# Shaping a nanobody against an acyl carrier protein

The target was an acyl carrier protein from Actinomycetes.

Target sequence: MRTTSKSAMDGVIDFLRQRSPAVDGTDWSQDLIDMRILDSLAFVEFMFLLEELSGAQIDPQMIDVENFRTLERIDRAFFGGKGT

Starting nanobody, numbered sequentially along its chain: QVQLQESGGGLVQAGGSLRLSCAASGTISILSIMGWYRQAPGKERELVASIIPIGIEDYADSVKGRFTISRDNAKNTVYLQMNSLKPEDTAVYYCAVFVYSRRGGEPRKVYWGQGTQVTVSS

Predicted starting complex, target first:
Amino acid sequence: MRTTSKSAMDGVIDFLRQRSPAVDGTDWSQDLIDMRILDSLAFVEFMFLLEELSGAQIDPQMIDVENFRTLERIDRAFFGGKGT
Amino acid sequence: QVQLQESGGGLVQAGGSLRLSCAASGTISILSIMGWYRQAPGKERELVASIIPIGIEDYADSVKGRFTISRDNAKNTVYLQMNSLKPEDTAVYYCAVFVYSRRGGEPRKVYWGQGTQVTVSS
Repeated sequence: MRTTSKSAMDGVIDFLRQRSPAVDGTDWSQDLIDMRILDSLAFVEFMFLLEELSGAQIDPQMIDVENFRTLERIDRAFFGGKGT
Repeated sequence: QVQLQESGGGLVQAGGSLRLSCAASGTISILSIMGWYRQAPGKERELVASIIPIGIEDYADSVKGRFTISRDNAKNTVYLQMNSLKPEDTAVYYCAVFVYSRRGGEPRKVYWGQGTQVTVSS
């Protein structure tokens, strides 16, 4: 029913790596927020990407920086955690 | 339909503090950027600070360490705490909400407040 989170997460990783080569697509524990690889506008574009890849609007209950902190958390929050 | 109402401006001596508030009526997209811009006479409007709903903040270099933006999502309100004010901070301060489309680039819709004057005397 859901898109496999692995293929959607490939899109997430591609987006992030376009902005910073330091993003390691195999290390899903990197702190993306502390790395400061996105400014506010880029992060808004990132949220739109997450909606596109998940097929759903971001639920207000997901408004928490911790849901965006790592690839693992993004996968769990938006794709059900099946990408790992 | 979003309307923005700024408050908290005024006259203050250099070194002083002011707190600006901007209340939004209507529904604000969780994918919007809220922020403060300022415009001094004869100058272009410039970003002061912005914040997105998850709390990521961005500041102009000239105000870093002195100004703090915050957002109360439940009240659709954004605040700007301005400390250590300088005469160079004198301007009309505008609240803004930028709503972006999935295409990126230009905002789909921009809402502006009417502005509140901040005057910092030496």

Every structure here was modelled, and every verdict on binding is a prediction drawn from those models rather than a measurement.

## The nonpolar side chains of the binding loops

Round 1 changed the binder's isoleucine 30 to alanine, isoleucine 54 to valine and aspartate 58 to tyrosine. The predicted effect was negative. Ile30 had rested on the target's Ile58 and Ile63, and Ile54 on a patch including Phe43 and Phe68. Shortening both may have loosened the fit, but the variant could not be placed reliably.

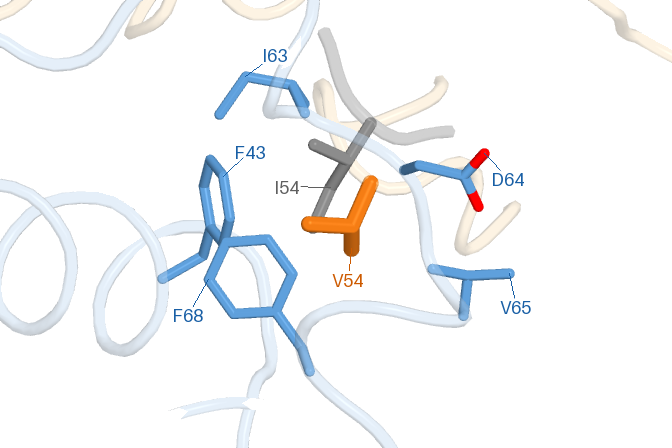
Isoleucine 54 to valine, with the old side chain gray, the new one orange and target residues, including Phe43 and Phe68, blue. Each close-up shows one of several predicted models, with close polar atoms joined by dashes; the description keeps to bonds found in a majority of the models.

Round 2 swapped isoleucine 33 to valine, isoleucine 52 to leucine and arginine 102 to isoleucine, a set predicted to be deleterious. Both original isoleucines had touched the target's Ser40, while Arg102 had formed a salt bridge with its Glu51. Isoleucine cannot pair charges, though the model was too uncertain to confirm a cause.

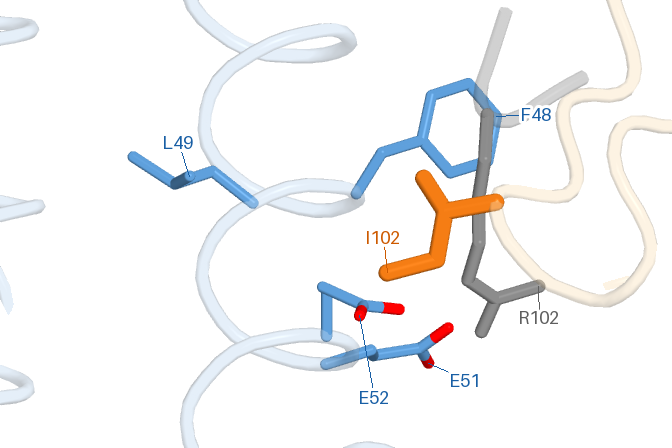
Arginine 102 to isoleucine, beside the target's Phe48 and Glu51.

In round 3, isoleucine 30 to leucine, isoleucine 52 to serine and isoleucine 54 to leucine had a negative predicted effect. No dependable structure emerged. Small, polar serine may have been a poor substitute for Ile52 against the target's Phe43.

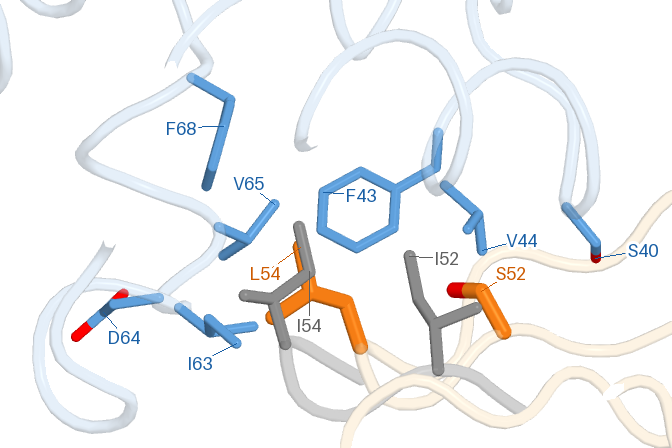
Isoleucine 54 to leucine and isoleucine 52 to serine, near the target's Ser40, Phe43 and Phe68.

Round 4 paired tyrosine 100 to valine with serine 101 to phenylalanine and was predicted to be deleterious. The binder's Tyr100 had covered the target's Leu41, Val44 and Phe48. Valine probably could not span that surface, although the new contacts remained unresolved.

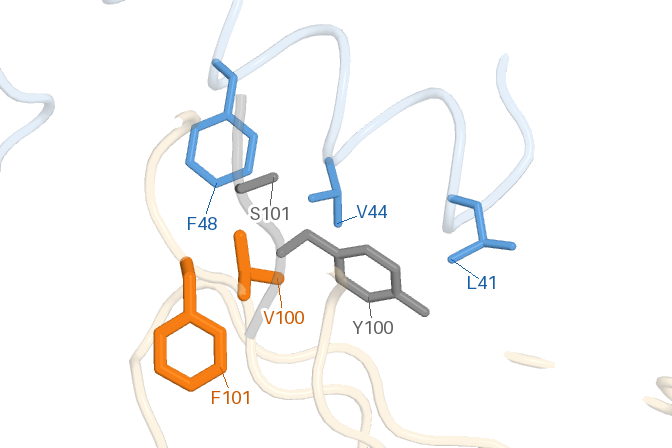
Tyrosine 100 to valine and serine 101 to phenylalanine, by the target's Leu41, Val44 and Phe48.

Round 5 tried isoleucine 33 to aspartate, isoleucine 52 to valine and tyrosine 100 to leucine. The predicted effect was negative, leaving the starting design as the running best. The binder's Ile33 had lain against the target's Val44, where burying a charge would likely be costly, but there was no trustworthy model to check.

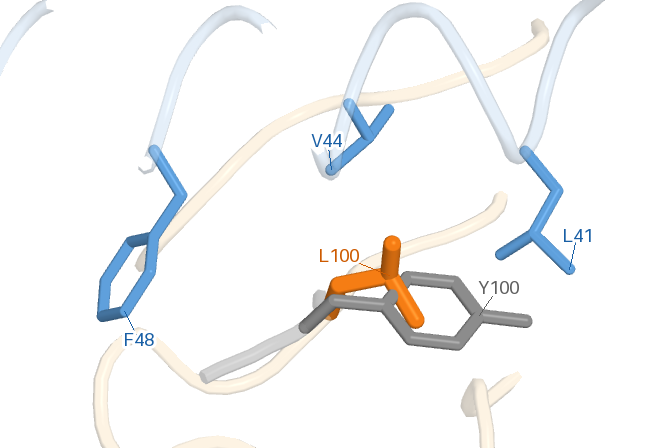
Tyrosine 100 to leucine, facing the target's Leu41, Val44 and Phe48.

## Around the target's Leu38 and Ile58

Round 6 combined leucine 31 to methionine, isoleucine 56 to tyrosine and tyrosine 100 to phenylalanine. The set was predicted to be beneficial and became the running best. Flexible Met31 kept the target's Met47 and Phe48 and also reached Glu51 and Ile58. Where Ile56 had only grazed the target's Ser40, Tyr56 lay against its Ile33, Leu38, Asp39 and Phe43 and hydrogen-bonded to the Leu38 backbone. Phe100 held the same partners without a hydroxyl. Position 56 changed most, but no swap could be credited alone.

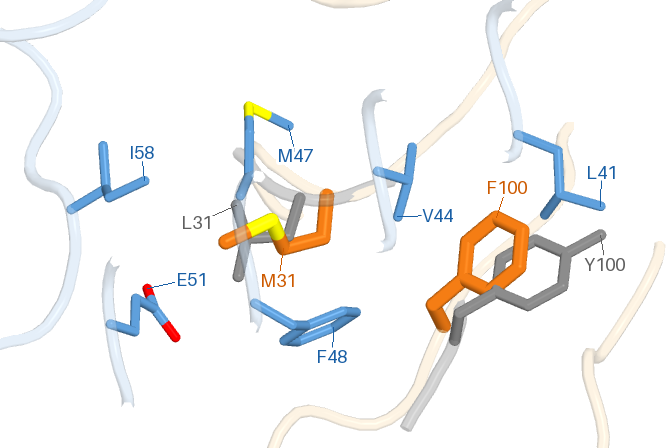
Leucine 31 to methionine and tyrosine 100 to phenylalanine, with the target's Val44, Met47, Phe48 and Ile58.

Round 7 made one swap, isoleucine 30 to asparagine. Its predicted effect was strongly positive, and it was kept. Asn30 gave up contact with the target's Ile63, hydrogen-bonded to the Ile58 backbone and touched Pro60. An amide suits the exposed backbone of a loop, and it may have helped reseat the binder: Ile52 and Ile54 both gained the target's Met47, although Arg102 lost its salt bridge.

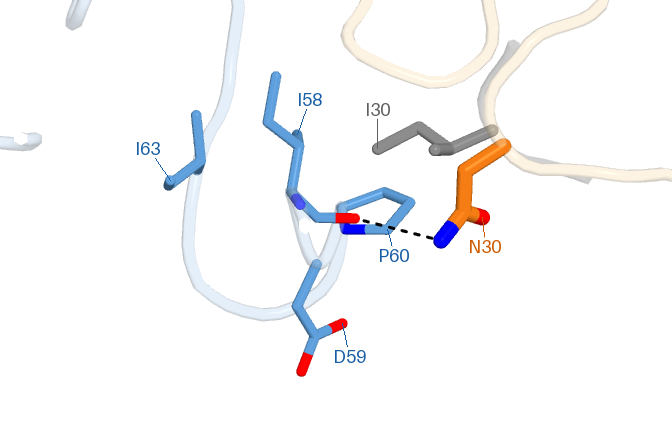
Isoleucine 30 to asparagine, beside the target's Ile58, Pro60 and Ile63.

## CDR2 and the surface around the target's Phe43

Round 8 brought isoleucine 52 to valine, isoleucine 54 to valine and arginine 103 to glutamate. These were predicted to be neutral together and were not kept. Val52 lost the target's Val44 and Met47, while Val54 retained most of its neighbours. Position 103 lost a salt bridge to the target's Glu52 as Arg102 regained one to Glu51, perhaps balancing the exchange.

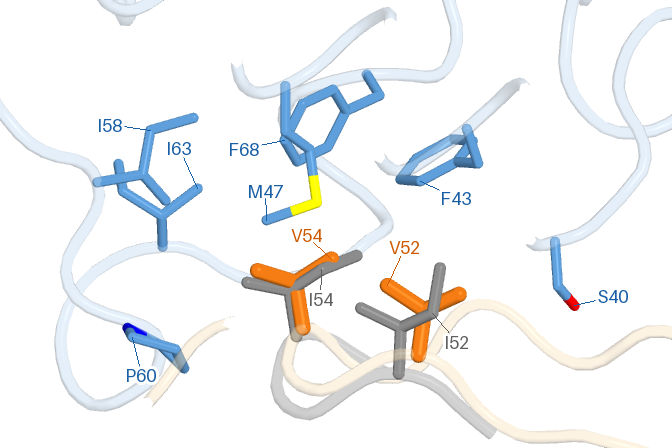
Isoleucines 52 and 54 to valine, near the target's Phe43, Met47 and Phe68.

For round 9, methionine 31 to tyrosine, isoleucine 52 to valine and tyrosine 56 to isoleucine, the predicted effect was strongly negative. Tyr31 gained a hydrogen bond to the target's Glu51, but positions 56 and 54 lost theirs to the backbone of its Leu38 and Val65. The binder's Asp58 also came close to the target's Asp39, where like charges may have repelled.

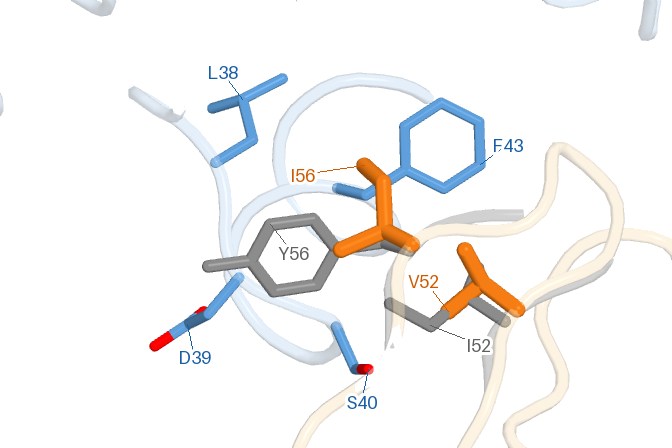
Tyrosine 56 to isoleucine and isoleucine 52 to valine by the target's Leu38, Asp39 and Phe43, with the old binder laid onto the new pose.

Round 10, glutamate 57 to threonine, was predicted to be neutral, and the running best stood. Both residues hydrogen-bonded to the target's Arg36 through their own backbone, which may explain why the side chain mattered little.

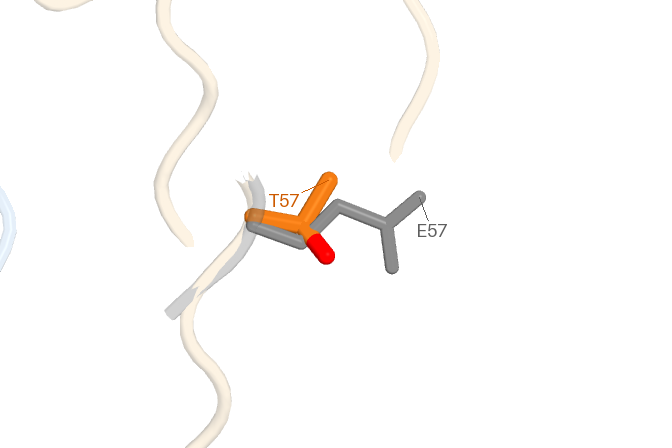
Glutamate 57 to threonine, with no target residue near enough to draw.

Round 11 changed isoleucine 52 to valine, proline 53 to isoleucine and isoleucine 54 to valine. The predicted effect was positive, and all three were carried forward. Val52 sat on the target's Ser40, Phe43 and Val44, Ile53 touched Pro60 as proline had, and Val54 kept the backbone bond to Val65. The binder's Arg102 recovered its salt bridge while Arg103 lost its own. The valines had also appeared in neutral round 8, so replacing rigid proline may have helped the loop settle, but those rounds differed at position 103 too.

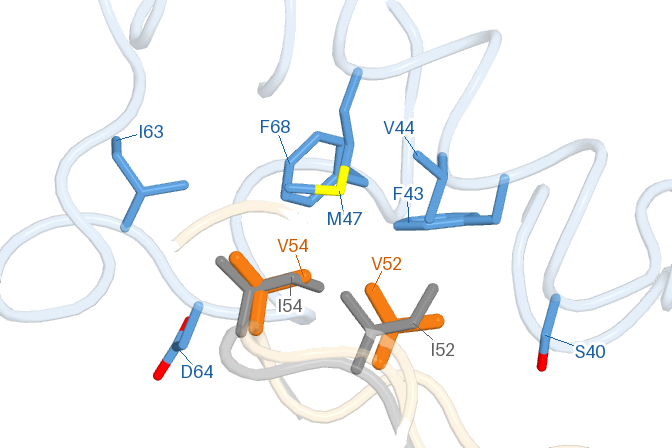
Isoleucines 52 and 54 to valine, against the target's Phe43, Val44, Met47 and Phe68.

## The rim and the helix bearing the target's Met47

Round 12 joined serine 32 to asparagine with arginine 103 to glutamate. Predicted to be beneficial, the pair entered the running best. Neither position touched the target consistently before or after. Elsewhere, Met31 gained the target's Val44, while Asn30 lost Pro60 and Val54 lost Phe43. These contacts did not explain the gain.

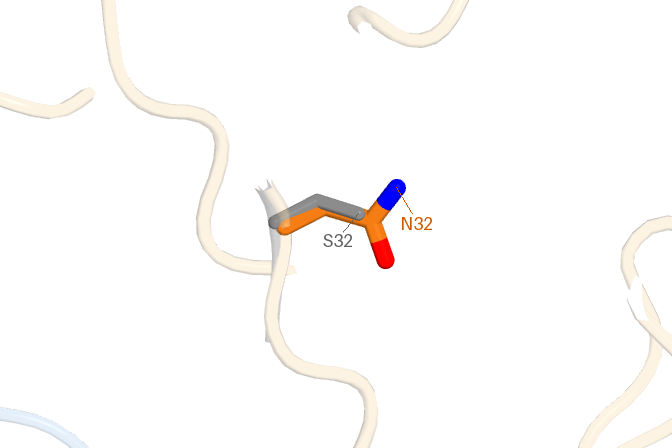
Serine 32 to asparagine, with no target residue close enough to show.

Round 13 tested methionine 31 to tyrosine, valine 54 to leucine and serine 101 to tryptophan, and was predicted to be strongly deleterious. Tyr31 traded the target's Val44 for a hydrogen bond to Glu51, Leu54 added its Ile58 and Pro60, and Trp101 merely brushed Phe48, as serine had. Extra contacts evidently did not ensure a better fit, and the cause was unclear.

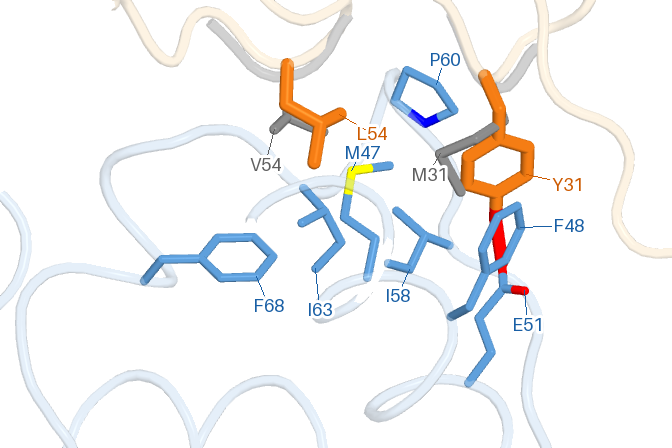
Valine 54 to leucine and methionine 31 to tyrosine, near the target's Met47, Glu51 and Pro60.

## Between the target's Leu38 and Phe48

In round 14, valine 52 to methionine, tyrosine 56 to lysine and arginine 102 to asparagine had a strongly negative predicted effect. The variant found no reliable placement. It lacked both the ring that had rested by the target's Leu38 and the charge at position 102 that had paired with Glu51, and either loss could have mattered.

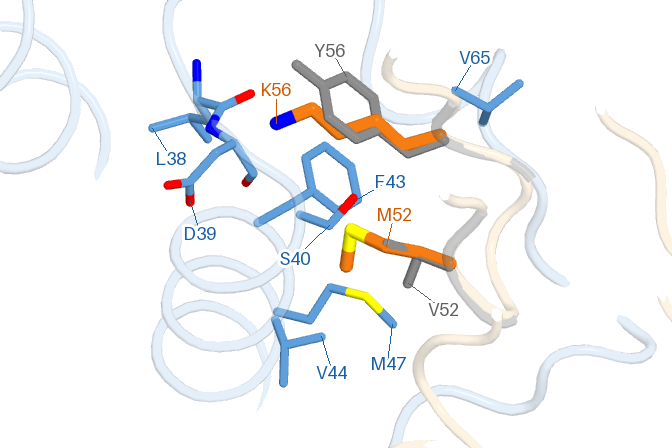
Tyrosine 56 to lysine and valine 52 to methionine, laid onto the earlier pose by the target's Leu38, Phe43 and Val44.

Round 15 swapped methionine 31 to leucine, valine 52 to threonine and tyrosine 56 to isoleucine. This was predicted to be highly deleterious. With the new arrangement uncertain, plausible causes included losing Tyr56's hydrogen bond and bringing threonine's hydroxyl toward the target's nonpolar Phe43 and Val44.

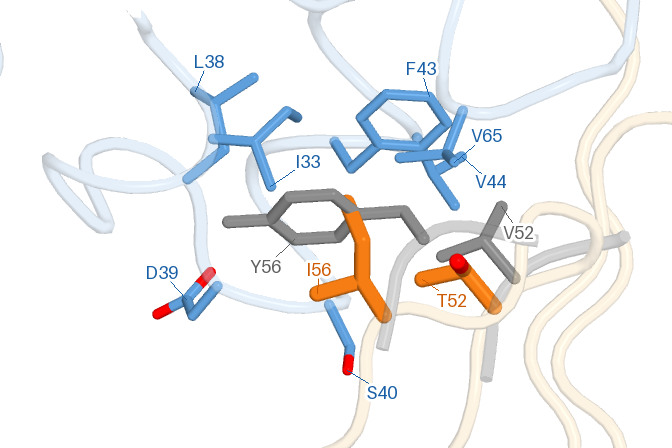
Tyrosine 56 to isoleucine and valine 52 to threonine, with the target's Leu38, Phe43 and Val44.

Round 16 combined methionine 31 to arginine, tyrosine 56 to isoleucine and lysine 109 to threonine. The predicted effect was sharply negative. Arg31 made a salt bridge to the target's Glu51 but left Val44. Ile56 kept only the target's Phe43, losing Ile33, Leu38 and Val65, and position 109 had no lasting contact either way. The new charge pair apparently could not offset the lost packing.

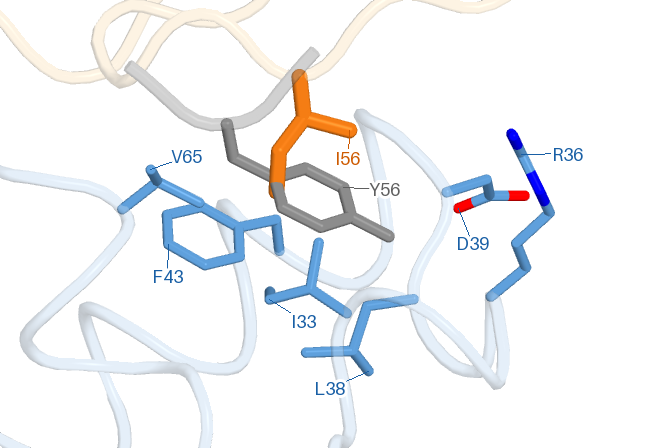
Tyrosine 56 to isoleucine, among the target's Ile33, Leu38, Phe43 and Val65.

Round 17, methionine 31 to phenylalanine with tyrosine 56 to isoleucine, was predicted to be strongly deleterious. Phe31 preserved all of methionine's partners, whereas Ile56 lost the target's Leu38 and Val65, and the binder's Val54 lost its backbone hydrogen bond. That pointed toward the missing tyrosine, though a ring at position 31 may also have disturbed the fit.

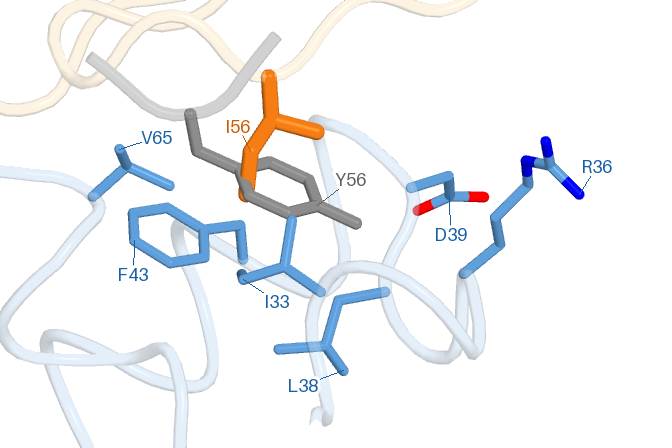
Tyrosine 56 to isoleucine, beside the target's Ile33, Leu38 and Phe43.

## Polar contacts at the target's Val65, Ser40 and Glu51

Round 18 changed valine 54 to asparagine and glutamate 57 to glutamine, with a negative predicted effect. Asn54 touched only the target's Phe43, giving up Met47, Ile63, Asp64, Phe68 and the bond to Val65. The binder's Gln57 no longer held the target's Arg36. A polar amide probably suited the largely oily surroundings of position 54 poorly.

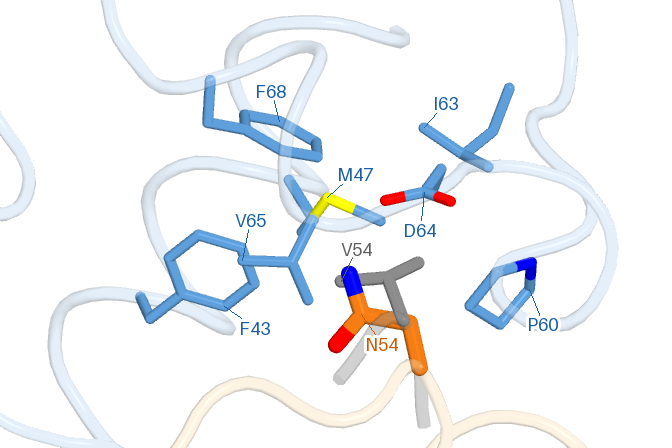
Valine 54 to asparagine, near the target's Phe43, Met47, Val65 and Phe68.

Round 19 tried serine 50 to lysine and arginine 102 to tyrosine. The pair was predicted to be strongly deleterious. Lys50 lost serine's hydrogen bond to the target's Ser40, and Tyr102 kept Phe48 but lost the Glu51 salt bridge. The binder also shifted, perhaps because long lysine did not fit where serine had.

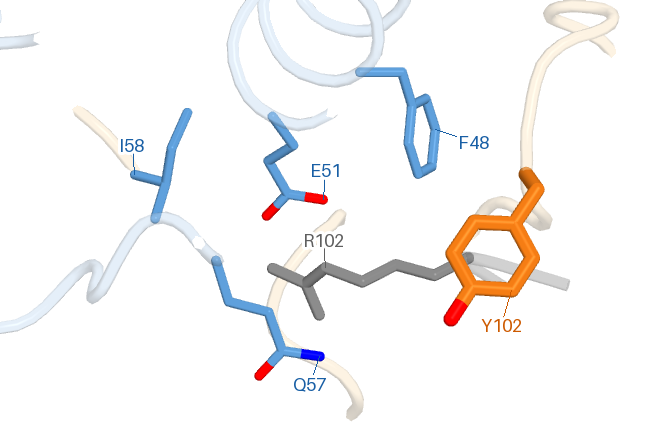
Arginine 102 to tyrosine, with the target's Phe48, Glu51, Gln57 and Ile58.

## What this target wants from a binder

The overall best design came from round 12 and was predicted to bind far better than the start. It carried Asn30, Met31, Asn32, Val52, Ile53, Val54, Tyr56, Phe100 and Glu103.

Final sequence: QVQLQESGGGLVQAGGSLRLSCAASGTISNMNIMGWYRQAPGKERELVASIVIVGYEDYADSVKGRFTISRDNAKNTVYLQMNSLKPEDTAVYYCAVFVFSREGGEPRKVYWGQGTQVTVSS

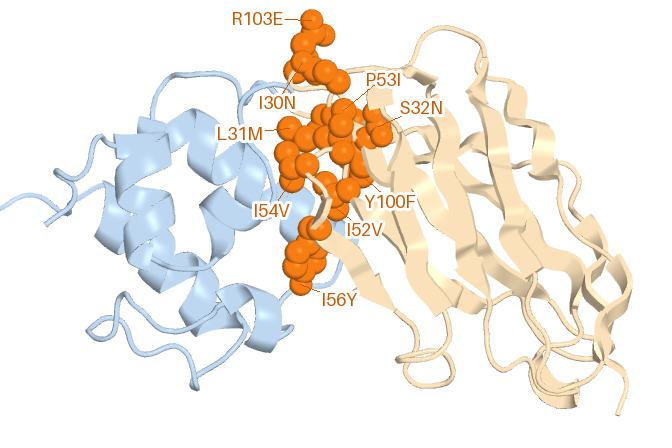
The final complex, with the target pale blue, the binder pale orange and side chains that differ from the start as orange spheres.

The predictions favored nonpolar cover for the target's helix from Ser40 to Phe48, supplied by the binder's flexible Met31, compact Ile33 and Val52, and aromatic Phe100. They also favored a small, branched, nonpolar residue at binder position 54, with its backbone bonded to the target's Val65, and tyrosine at 56, which offered both a ring and a hydrogen bond to the target's Leu38.

Around that core, the models preferred well-placed polar groups. Asparagine at binder position 30 was the only gain traced to a single swap, although its contacts did not persist in the final model. Small Ser50 suited the target's Ser40, and positive Arg102 suited its Glu51.

The predictions argued against removing the binder's Tyr56 or Arg102, putting rings or arginine at 31, losing the ring at 100, crowding position 50, or placing polar side chains at 33, 52 or 54. Those warnings all came from combined swaps, so each is an inference about a position rather than an isolated test.